# Reading an antibody interface on a Listeria transcriptional regulator

Target, a transcriptional regulator from Listeria monocytogenes (possibly one domain of it): NIRIDFSIHTLPIKVTILSTISNETAVFDFMRYFSSYYNLEILNQVDPVVDLYISDFSVSPEVLTSLRINQPIIYVNTRWLESDYVKINDNLAKIARKKFIANKKD

Starting antibody Fv: VH: EVQLLESGGGVVQPGGSLRLSCAASGFTFSNYYMNWVRQAPGRGLEWVSAISATGSSTYYADSVKGRFTISRDNSKNTLYLQMNSLRAEDTAVYYCAKNQNSVYATLVHGGLDYWGQGTLVTVSS VL: DIVMTQSPLSLPVTPGEPASISCRSSQSLIDLAGRNGLDWYLQKPGQSPQLLIYLTSKRASGVPDRFSGSGSGTDFTLKISRVEAEDVGVYYCMQSLRYLLTFGQGTRLEIK

Folding the sequences together gives this model.
């Protein structure tokens, strides 16, 4: 398992986390697991600048349309499983690569 | 106890500049979005600007975009508003306001639960 | 922008009587969690605004239970079950769903 450290060279990845049980715990666990690998900022708002949404409940298509959300949404279990962390990491890595490329001169 | 203390208001000519400060205490400043809201004499409330907890995202009302810059210094627990190219319509009491919820809550957008006493900015020739 | 419209803009009341203020938004205020991002503020004469109600119906700390909020989607109401002299001031609704944040015009409540 090789992990690329994007924290030094990328703009912050902006994330909104939605948890039915405890958003505070979800944010804490997310930052504990990922913050050594990525430059992260928790916004926890709906905004065009959000790079990634992580939700443990389904959001209705009508609400998504009304809020004009086009960014990736990852659906996870209420208690995050290893497969959830893998899915999150895959998306974070993709976003980090895009930000690294965008941040380069020439 | 949460306290927000604005300063830096005064009288300035059109086209001039002012920098407002808001000293924060009684809460973990770096965990919260912060806002500026203004109120022209005899008028209603107008939201002006907001800044994310780390300062990486900033938001502006259309009326001030390009002229005002919001910033924060989390090591000093201080919020700032740099106001350039001031116009007569910028005359108002400017309030510093804290979001009720920290970045650890589900969706940051909640009430503005604490407000400072405001600082008056007067733009007149 | 989400436009917030209050009615009435002026509300004279007799002490002890109920009062009701309407707020309408140009768009639905339902957030991703199914809550409605609508707040109410009171600005008493000579004072800074204070939060009364958040998320449509939740009272802020220290707010008396004679204040209640209700509504969903685009139509919201603040009710005061029995107006007291200390309730005089201007009431504002605000949408807190998304930036850019927007206030209603205000409703001035005064004692007859």
């Amino acid at each position: 398992n090789i992990r690329i450290d994007f924290s030094i060279h990328t703009l912050p990845i902006k994330v909104t986390i939605l948890s039915t049980i405890s958003n505070e715990t979800a944010v804490f666990d997310f930052m504990r697991y990922f913050s050594s690998y990525y430059n992260l900022e928790i916004l926890n708002q709906v905004d065009p600048v959000v790079d990634l949404y992580i939700s443990d409940f389904s959001v209705s298509p009508e609400v998504l349309t009304s809020l004009r959300i086009n960014q990736p949404i990852i659906y996870v279990n209420t208690r995050w499983l290893e497969s959830d962390y893998v899915k999150i990491n895959d998306n974070l890595a993709k976003i980090a690569r895009k930000k690294f490329i965008a941040n380069k001169k020439d | 106890e949460v306290q927000l203390l604005e300063s830096g208001g005064g009288v300035v000519q059109p086209g001039g500049s002012l920098r407002l400060s808001c000293a924060a205490s009684g809460f973990t400043f770096s965990n919260y979005y912060m806002n500026w809201v203004r109120q022209a004499p005899g008028r209603g409330l107008e939201w002006v600007s907001a800044i994310s907890a780390t300062g990486s995202s900033t938001y502006y009302a259309d009326s001030v975009k390009g002229r005002f810059t919001i910033s924060r210094d989390n090591s000093k627990n201080t919020l700032y508003l740099q106001m350039n190219s001031l116009r007569a319509e910028d005359t108002a009491v400017y309030y510093c306001a804290k979001n009720q919820n920290s970045v650890y809550a589900t969706l940051v957008h909640g009430g503005l639960d604490y407000w400072g006493q405001g600082t008056l900015v007067t733009v007149s020739s | 922008d989400i436009v917030m419209t209050q009615s009435p803009l002026s509300l004279p009341v007799t002490p002890g009587e109920p009062a009701s203020i309407s707020c309408r938004s140009s768009q639905s205020l339902i957030d991703l969690a199914g809550r409605n991002g609508l707040d109410w503020y009171l600005q008493k004469p000579g004072q800074s605004p204070q939060l009364l109600i958040y998320l449509t119906s939740k009272r802020a700390s220290g707010v008396p239970d004679r204040f209640s909020g209700s509504g969903s989607g685009t139509d919201f109401t603040l009710k005061i079950s029995r107006v007291e002299a200390e309730d005089v001031g201007v009431y504002y609704c605000m949408q807190s769903l998304r930036y850019l944040l927007t206030f209603g015009q205000g409703t001035r409540l005064e004692i007859k």

Binder residues are marked HC (heavy chain) or LC (light chain), and unmarked residues belong to the target. Numbering is sequential along each chain.

The site has a polar side, with K14 and E41 on strands and N44, Q45 and D47 in a loop. It also offers a hydrophobic patch around L18, F57, V59 and L67, and a helix carrying E24 and V27. HC CDR2 faces the strands, HC CDR3 reaches N44 and the helix, and LC CDR1 covers the patch.

All structures and binding effects here are computed and would need testing in the lab. Each mutant is built on the running best and compared with it.

## 1. HC G110N

HC G110, in CDR3, has no consistent contact with the target. With asparagine there, computed binding goes up. The new amide hydrogen-bonds to Q45, a likely source of the gain, since glycine has no side chain to offer. This becomes the running best.

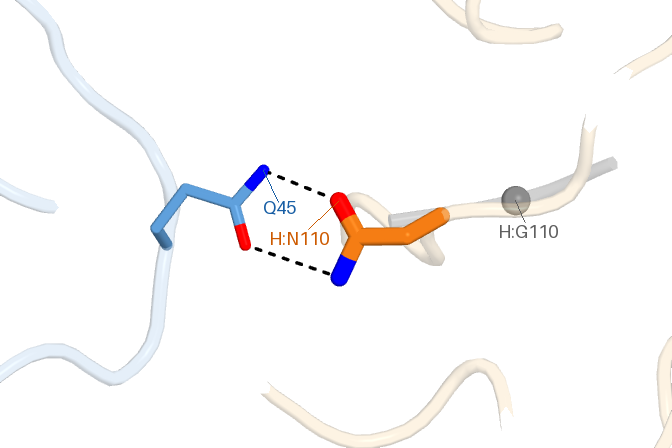
HC G110N beside Q45, with the old residue gray, the new one orange and the target blue. Throughout, dashed lines are the polar contacts of just the one model drawn; the discussion ignores those that don't recur across predictions.

## 2. LC L32V

LC L32, in CDR1, lies against L18, V46, Y53, V59, L67 and I69. Computed binding stays about level. Valine keeps L18 and V59 and picks up F57, so the patch seems to accept either aliphatic side chain. The change is not kept.

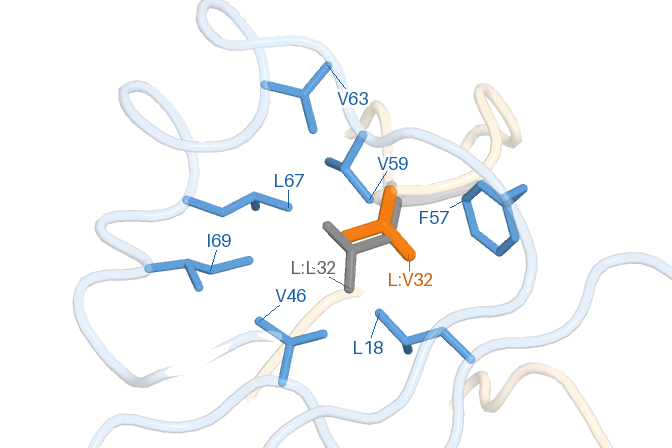
LC L32V with L18, V46, F57, V59, L67 and I69.

## 3. HC Y33G + LC L97K

HC Y33, in CDR1, hydrogen-bonds to the L43 backbone and rests on Q45, while LC L97, in CDR3, touches L67. Computed binding goes down sharply. The lysine still touches L67 and adds a hydrogen bond to S66, but the glycine loses both tyrosine contacts. The missing ring is the likelier culprit, though the pair cannot be separated.

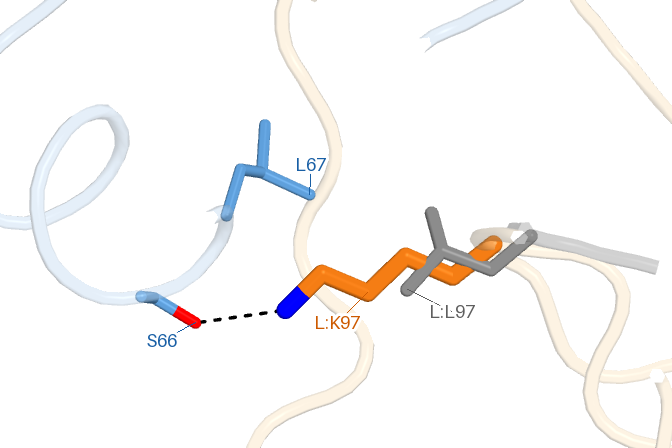
LC L97K with S66 and L67.

## 4. HC Y33P + HC Y104R

HC Y33 again starts out against L43 and Q45, and HC Y104, in CDR3, lies on E24 and V27. The pair sends computed binding far down. Proline makes no lasting contact, and arginine only grazes E24 despite its opposite charge. Losing either aromatic surface could be responsible.

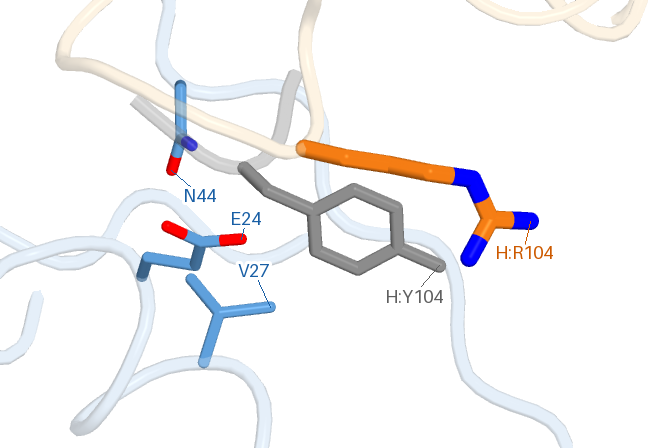
HC Y104R with E24, V27 and N44.

## 5. HC Y104I + HC N110T

These changes replace the ring against E24 and V27 and the amide bonded to Q45. Computed binding goes down steeply. The complex cannot be modelled with confidence, so there are no new contacts to interpret. Both replacements are shorter-reaching or differently branched, and either might fit poorly.

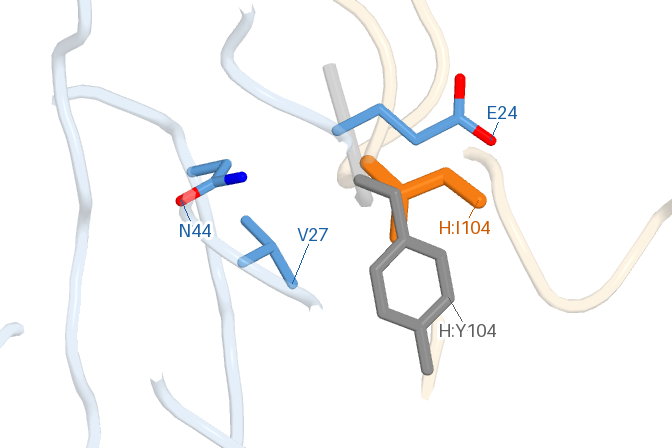
HC Y104I with E24, V27 and N44.

## 6. HC L107G + LC L97P

HC L107, in CDR3, contacts L18 and F57, and LC L97 contacts L67. Here computed binding goes down. The glycine backbone hydrogen-bonds to N44, while the proline loses L67. Other residues gain contacts, but these apparently do not make up for removing both leucines from the patch.

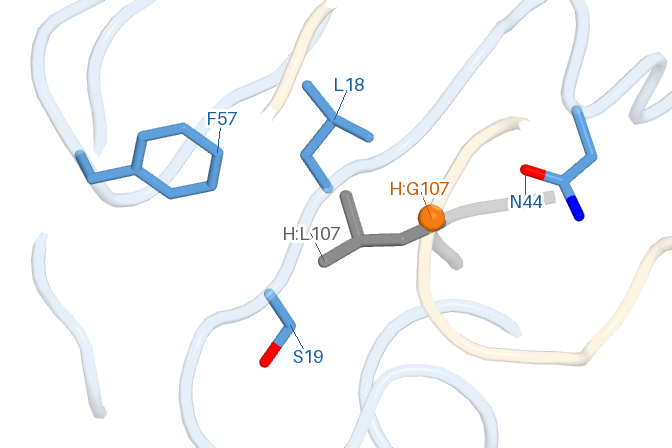
HC L107G with L18, S19, N44 and F57.

## 7. LC I30Y + LC Y99S

LC I30, in CDR1, brushes V63 and L67, and LC Y99, in CDR3, rests on Q45. With both replaced, computed binding goes down. The new tyrosine only skims L67, and the serine trades Q45 for a hydrogen bond to D47. That bond may be worth less than a bulky side chain covering Q45.

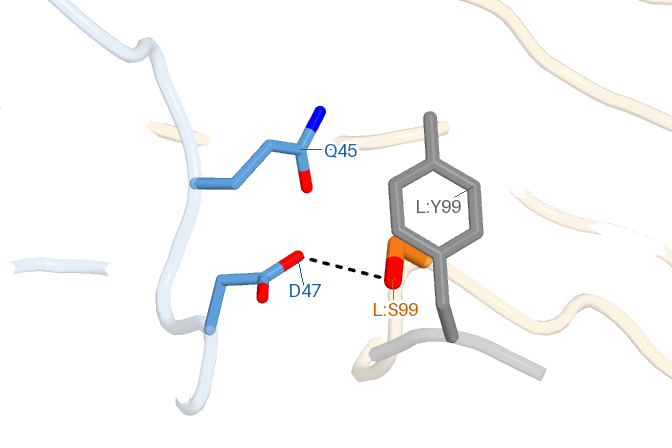
LC Y99S with Q45 and D47.

## 8. HC N110Y + LC R98H

HC N110 bonds to Q45, and LC R98, in CDR3, sits near the similarly positive R68. Computed binding goes down a long way, and no reliable binding geometry emerges. Tyrosine may be too large for the asparagine's place, but the histidine cannot be ruled out.

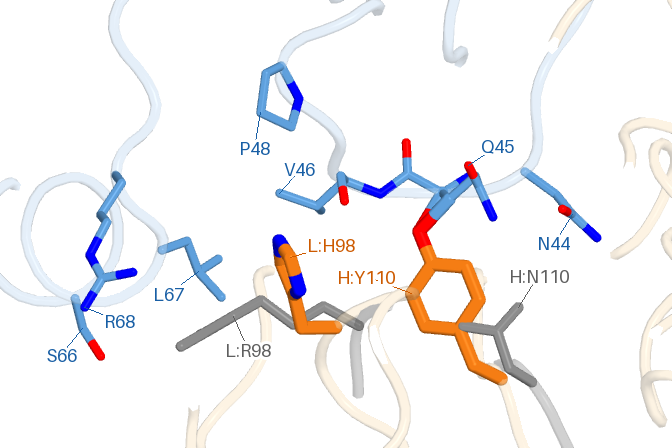
HC N110Y + LC R98H with N44, Q45, V46, S66, L67 and R68.

## 9. HC Y33H + HC T106K

HC Y33 engages L43 and Q45. HC T106, in CDR3, nestles against S19 and N23 and bonds to the N23 backbone. For this mutant, computed binding goes down. Histidine touches and hydrogen-bonds to Q45 but loses L43, while lysine only brushes S19, T20, N23 and N44. A long side chain probably replaces threonine's snug fit poorly.

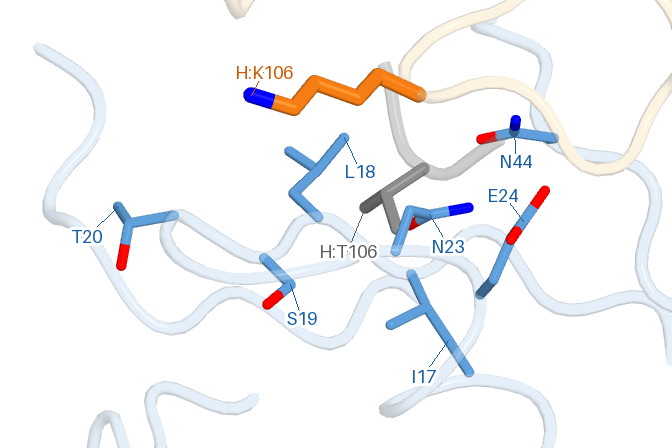
HC T106K with S19, T20, N23 and N44.

## 10. LC R98G + LC Y99I

LC R98 is close to R68, and LC Y99 covers Q45. Computed binding hardly moves. Glycine removes the charge clash and makes no contact, while isoleucine lies against Q45 and D47. Neither original residue looks essential, although opposing effects could cancel. The running best stands.

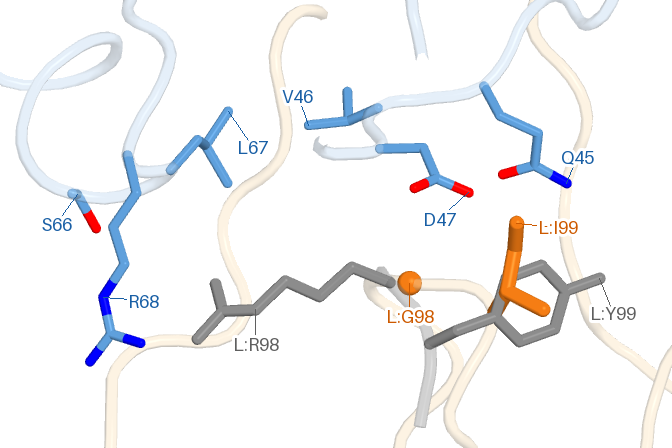
LC R98G + LC Y99I with Q45, D47, L67 and R68.

## 11. HC S57T + HC L107P

HC S57, in CDR2, hydrogen-bonds to K14, and HC L107 contacts L18 and F57. Computed binding goes up. Threonine preserves the K14 bond, and proline has no persistent contact in this model, so the contacts do not explain the gain. Proline might stiffen the loop in a useful shape. Both changes enter the running best.

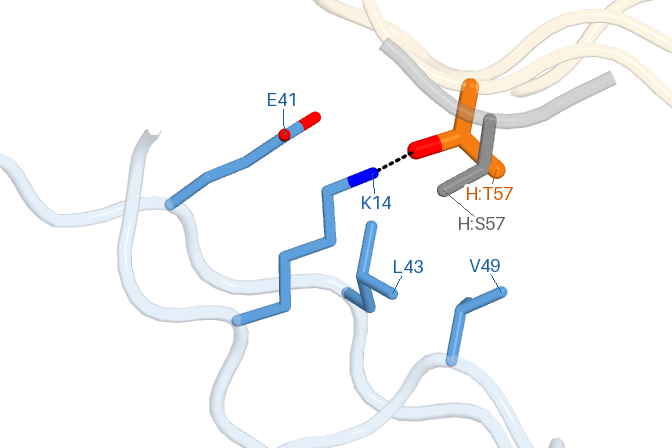
HC S57T with K14, E41, L43 and V49.

## 12. HC S52Y + HC V108S + HC N110Q

HC S52, in CDR2, bonds to E41. In CDR3, HC V108 lies against N44 and Q45, and HC N110 bonds to Q45. Together, the changes take computed binding far down and leave the antibody's placement uncertain. Several contacts along the polar side are disturbed at once, so blame cannot be assigned from this mutant.

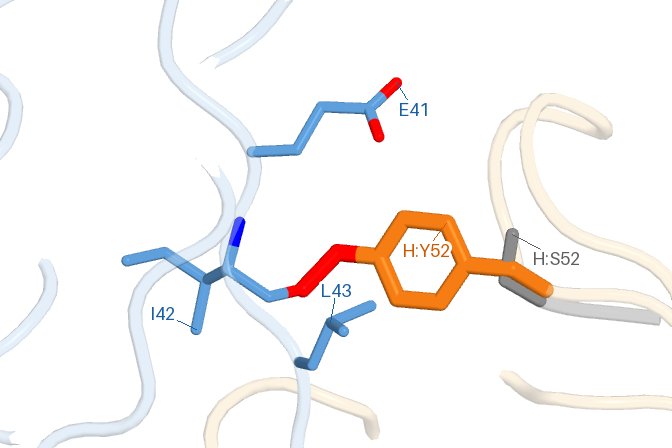
HC S52Y with E41, I42 and L43.

## 13. HC T106L + HC N110K + LC D31F

HC T106 now touches L18 and N23 and hydrogen-bonds to N23 and the I17 backbone. HC N110 bonds to Q45, and LC D31, in CDR1, grazes V63 and L67. Computed binding goes down heavily.

Lysine retains a bond to Q45, and phenylalanine contacts V46 and L67. Leucine keeps the packing but has no hydroxyl, and the threonine's hydrogen bonds disappear, as does the one from HC Y33 to L43. Added hydrophobic contact seems not to repay these polar losses.

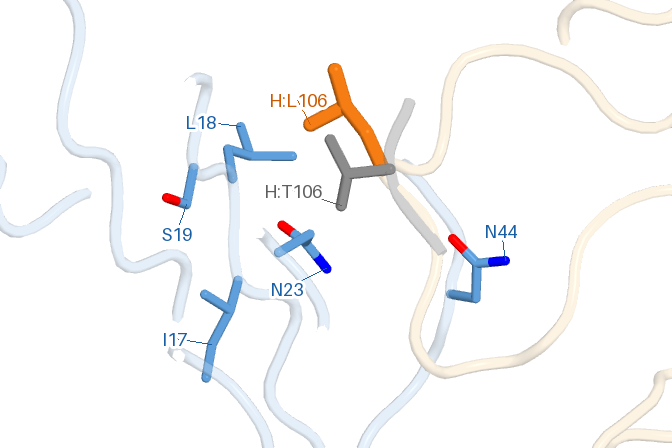
HC T106L with I17, L18, S19, N23 and N44.

## 14. LC R98F

LC R98 makes only glancing contact with V46, S66 and L67 in the running best. With phenylalanine, computed binding goes down. The ring does settle against L67, so the contacts leave the loss unexplained.

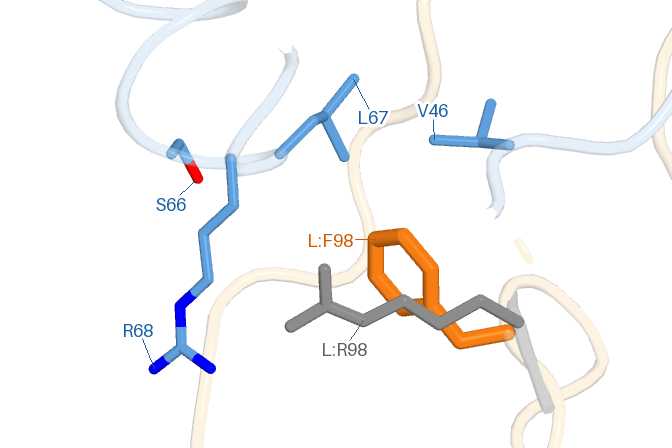
LC R98F with V46, S66, L67 and R68.

## 15. HC T54G + LC L32V + LC L101Y

HC T54, in CDR2, touches and hydrogen-bonds to E41. LC L32 sits in the hydrophobic patch, and LC L101, in CDR3, has no regular target contact. This time computed binding goes up.

Glycine bonds to E41 through its backbone, valine meets L18, F57, V59, V63 and L67, and tyrosine reaches Q45 with a new hydrogen bond. HC V103 gains contact with I42 and N44, while HC Y33 loses its bond to L43. The valine was neutral alone in mutant 2, which hints that the other changes or the combination matter. All three join the running best.

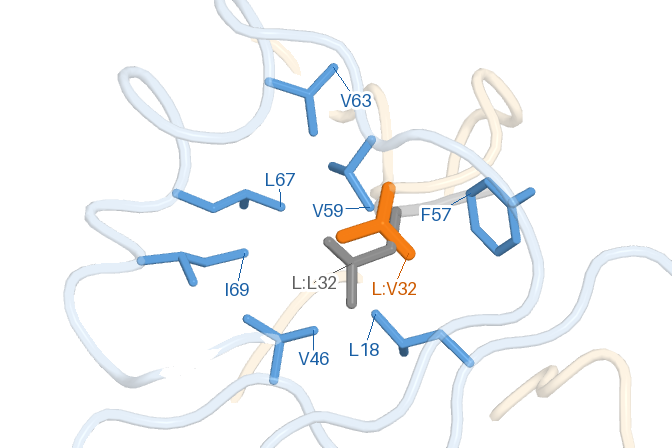
LC L32V with L18, F57, V59, V63 and L67.

## 16. HC S52Y

HC S52 hydrogen-bonds to E41. Changing it alone drives computed binding far down. Tyrosine spreads over E41, I42 and L43 and bonds to the I42 backbone, but the E41 bond is gone, and HC CDR3 loses contacts with I42, E24 and S19. The ring probably wedges the antibody out of position, which may also have contributed in mutant 12.

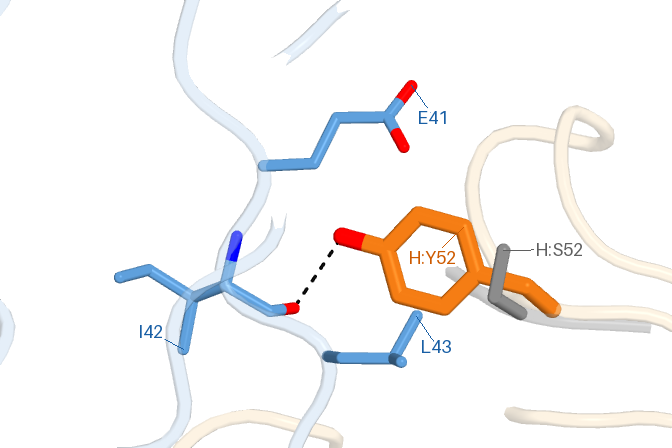
HC S52Y with E41, I42 and L43.

## 17. HC H109N

HC H109, in CDR3, makes no sustained contact with the target. Computed binding goes down by a wide margin. Asparagine makes no contact either, but HC T106 loses S19 and its bonds to the I21 and N23 backbones, while new contacts form elsewhere. The histidine likely supports the loop's shape.

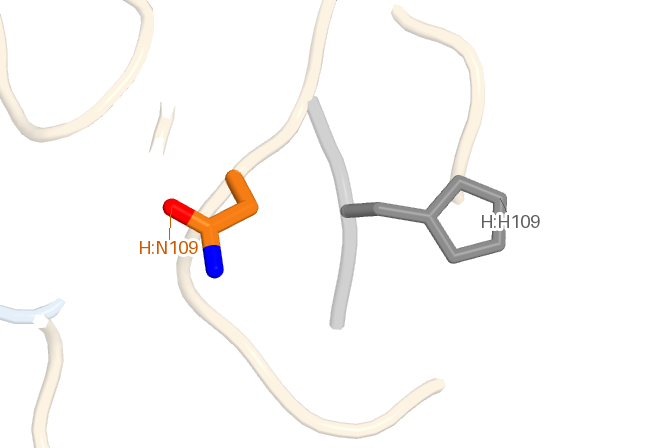
HC H109N, with the old binder laid onto the new pose and no target residue near enough to draw.

## What the predictions favor

The overall best is mutant 15, whose predicted binding is far stronger than the starting design's, with a confidently modelled interface. It carries HC T54G + HC S57T + HC L107P + HC G110N + LC L32V + LC L101Y.

Final sequence: VH: EVQLLESGGGVVQPGGSLRLSCAASGFTFSNYYMNWVRQAPGRGLEWVSAISAGGSTTYYADSVKGRFTISRDNSKNTLYLQMNSLRAEDTAVYYCAKNQNSVYATPVHNGLDYWGQGTLVTVSS VL: DIVMTQSPLSLPVTPGEPASISCRSSQSLIDVAGRNGLDWYLQKPGQSPQLLIYLTSKRASGVPDRFSGSGSGTDFTLKISRVEAEDVGVYYCMQSLRYLYTFGQGTRLEIK

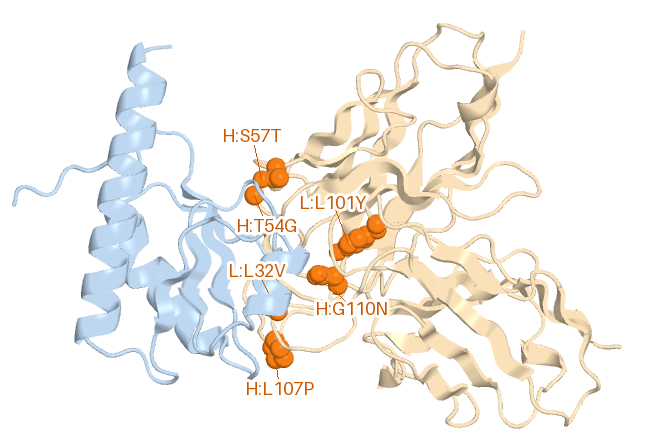
The final complex, with the target pale blue, the binder pale orange and changed side chains as orange spheres.

On the strands, the predictions favor small hydrogen-bonding residues: HC S52, HC S56 and the HC G54 backbone at E41, and HC T57 at K14. Around N44 and Q45, they favor cover from HC Y33, HC V103, HC V108 and a bulky residue at LC 99, with LC Y101 bonding to Q45. Asparagine improves on glycine at HC 110, although its Q45 bond is not evident in the final model.

The hydrophobic patch suits valine or leucine at LC 32, with LC L97 against L67. The helix suits an aromatic ring, with HC Y104 spanning E24, V27, F28 and M31. Nearby, HC T106 bonds to the I21 and N23 backbones, and HC P107 ends up against T20 and I21.

The clearest changes to avoid, each tested alone, are HC S52Y, HC H109N and LC R98F. Replacing HC Y33, HC Y104, HC T106 or HC N110 also lowers predicted binding every time, but only combinations were tried. Against this target, a new contact appears to help only if the surrounding loops keep their fit.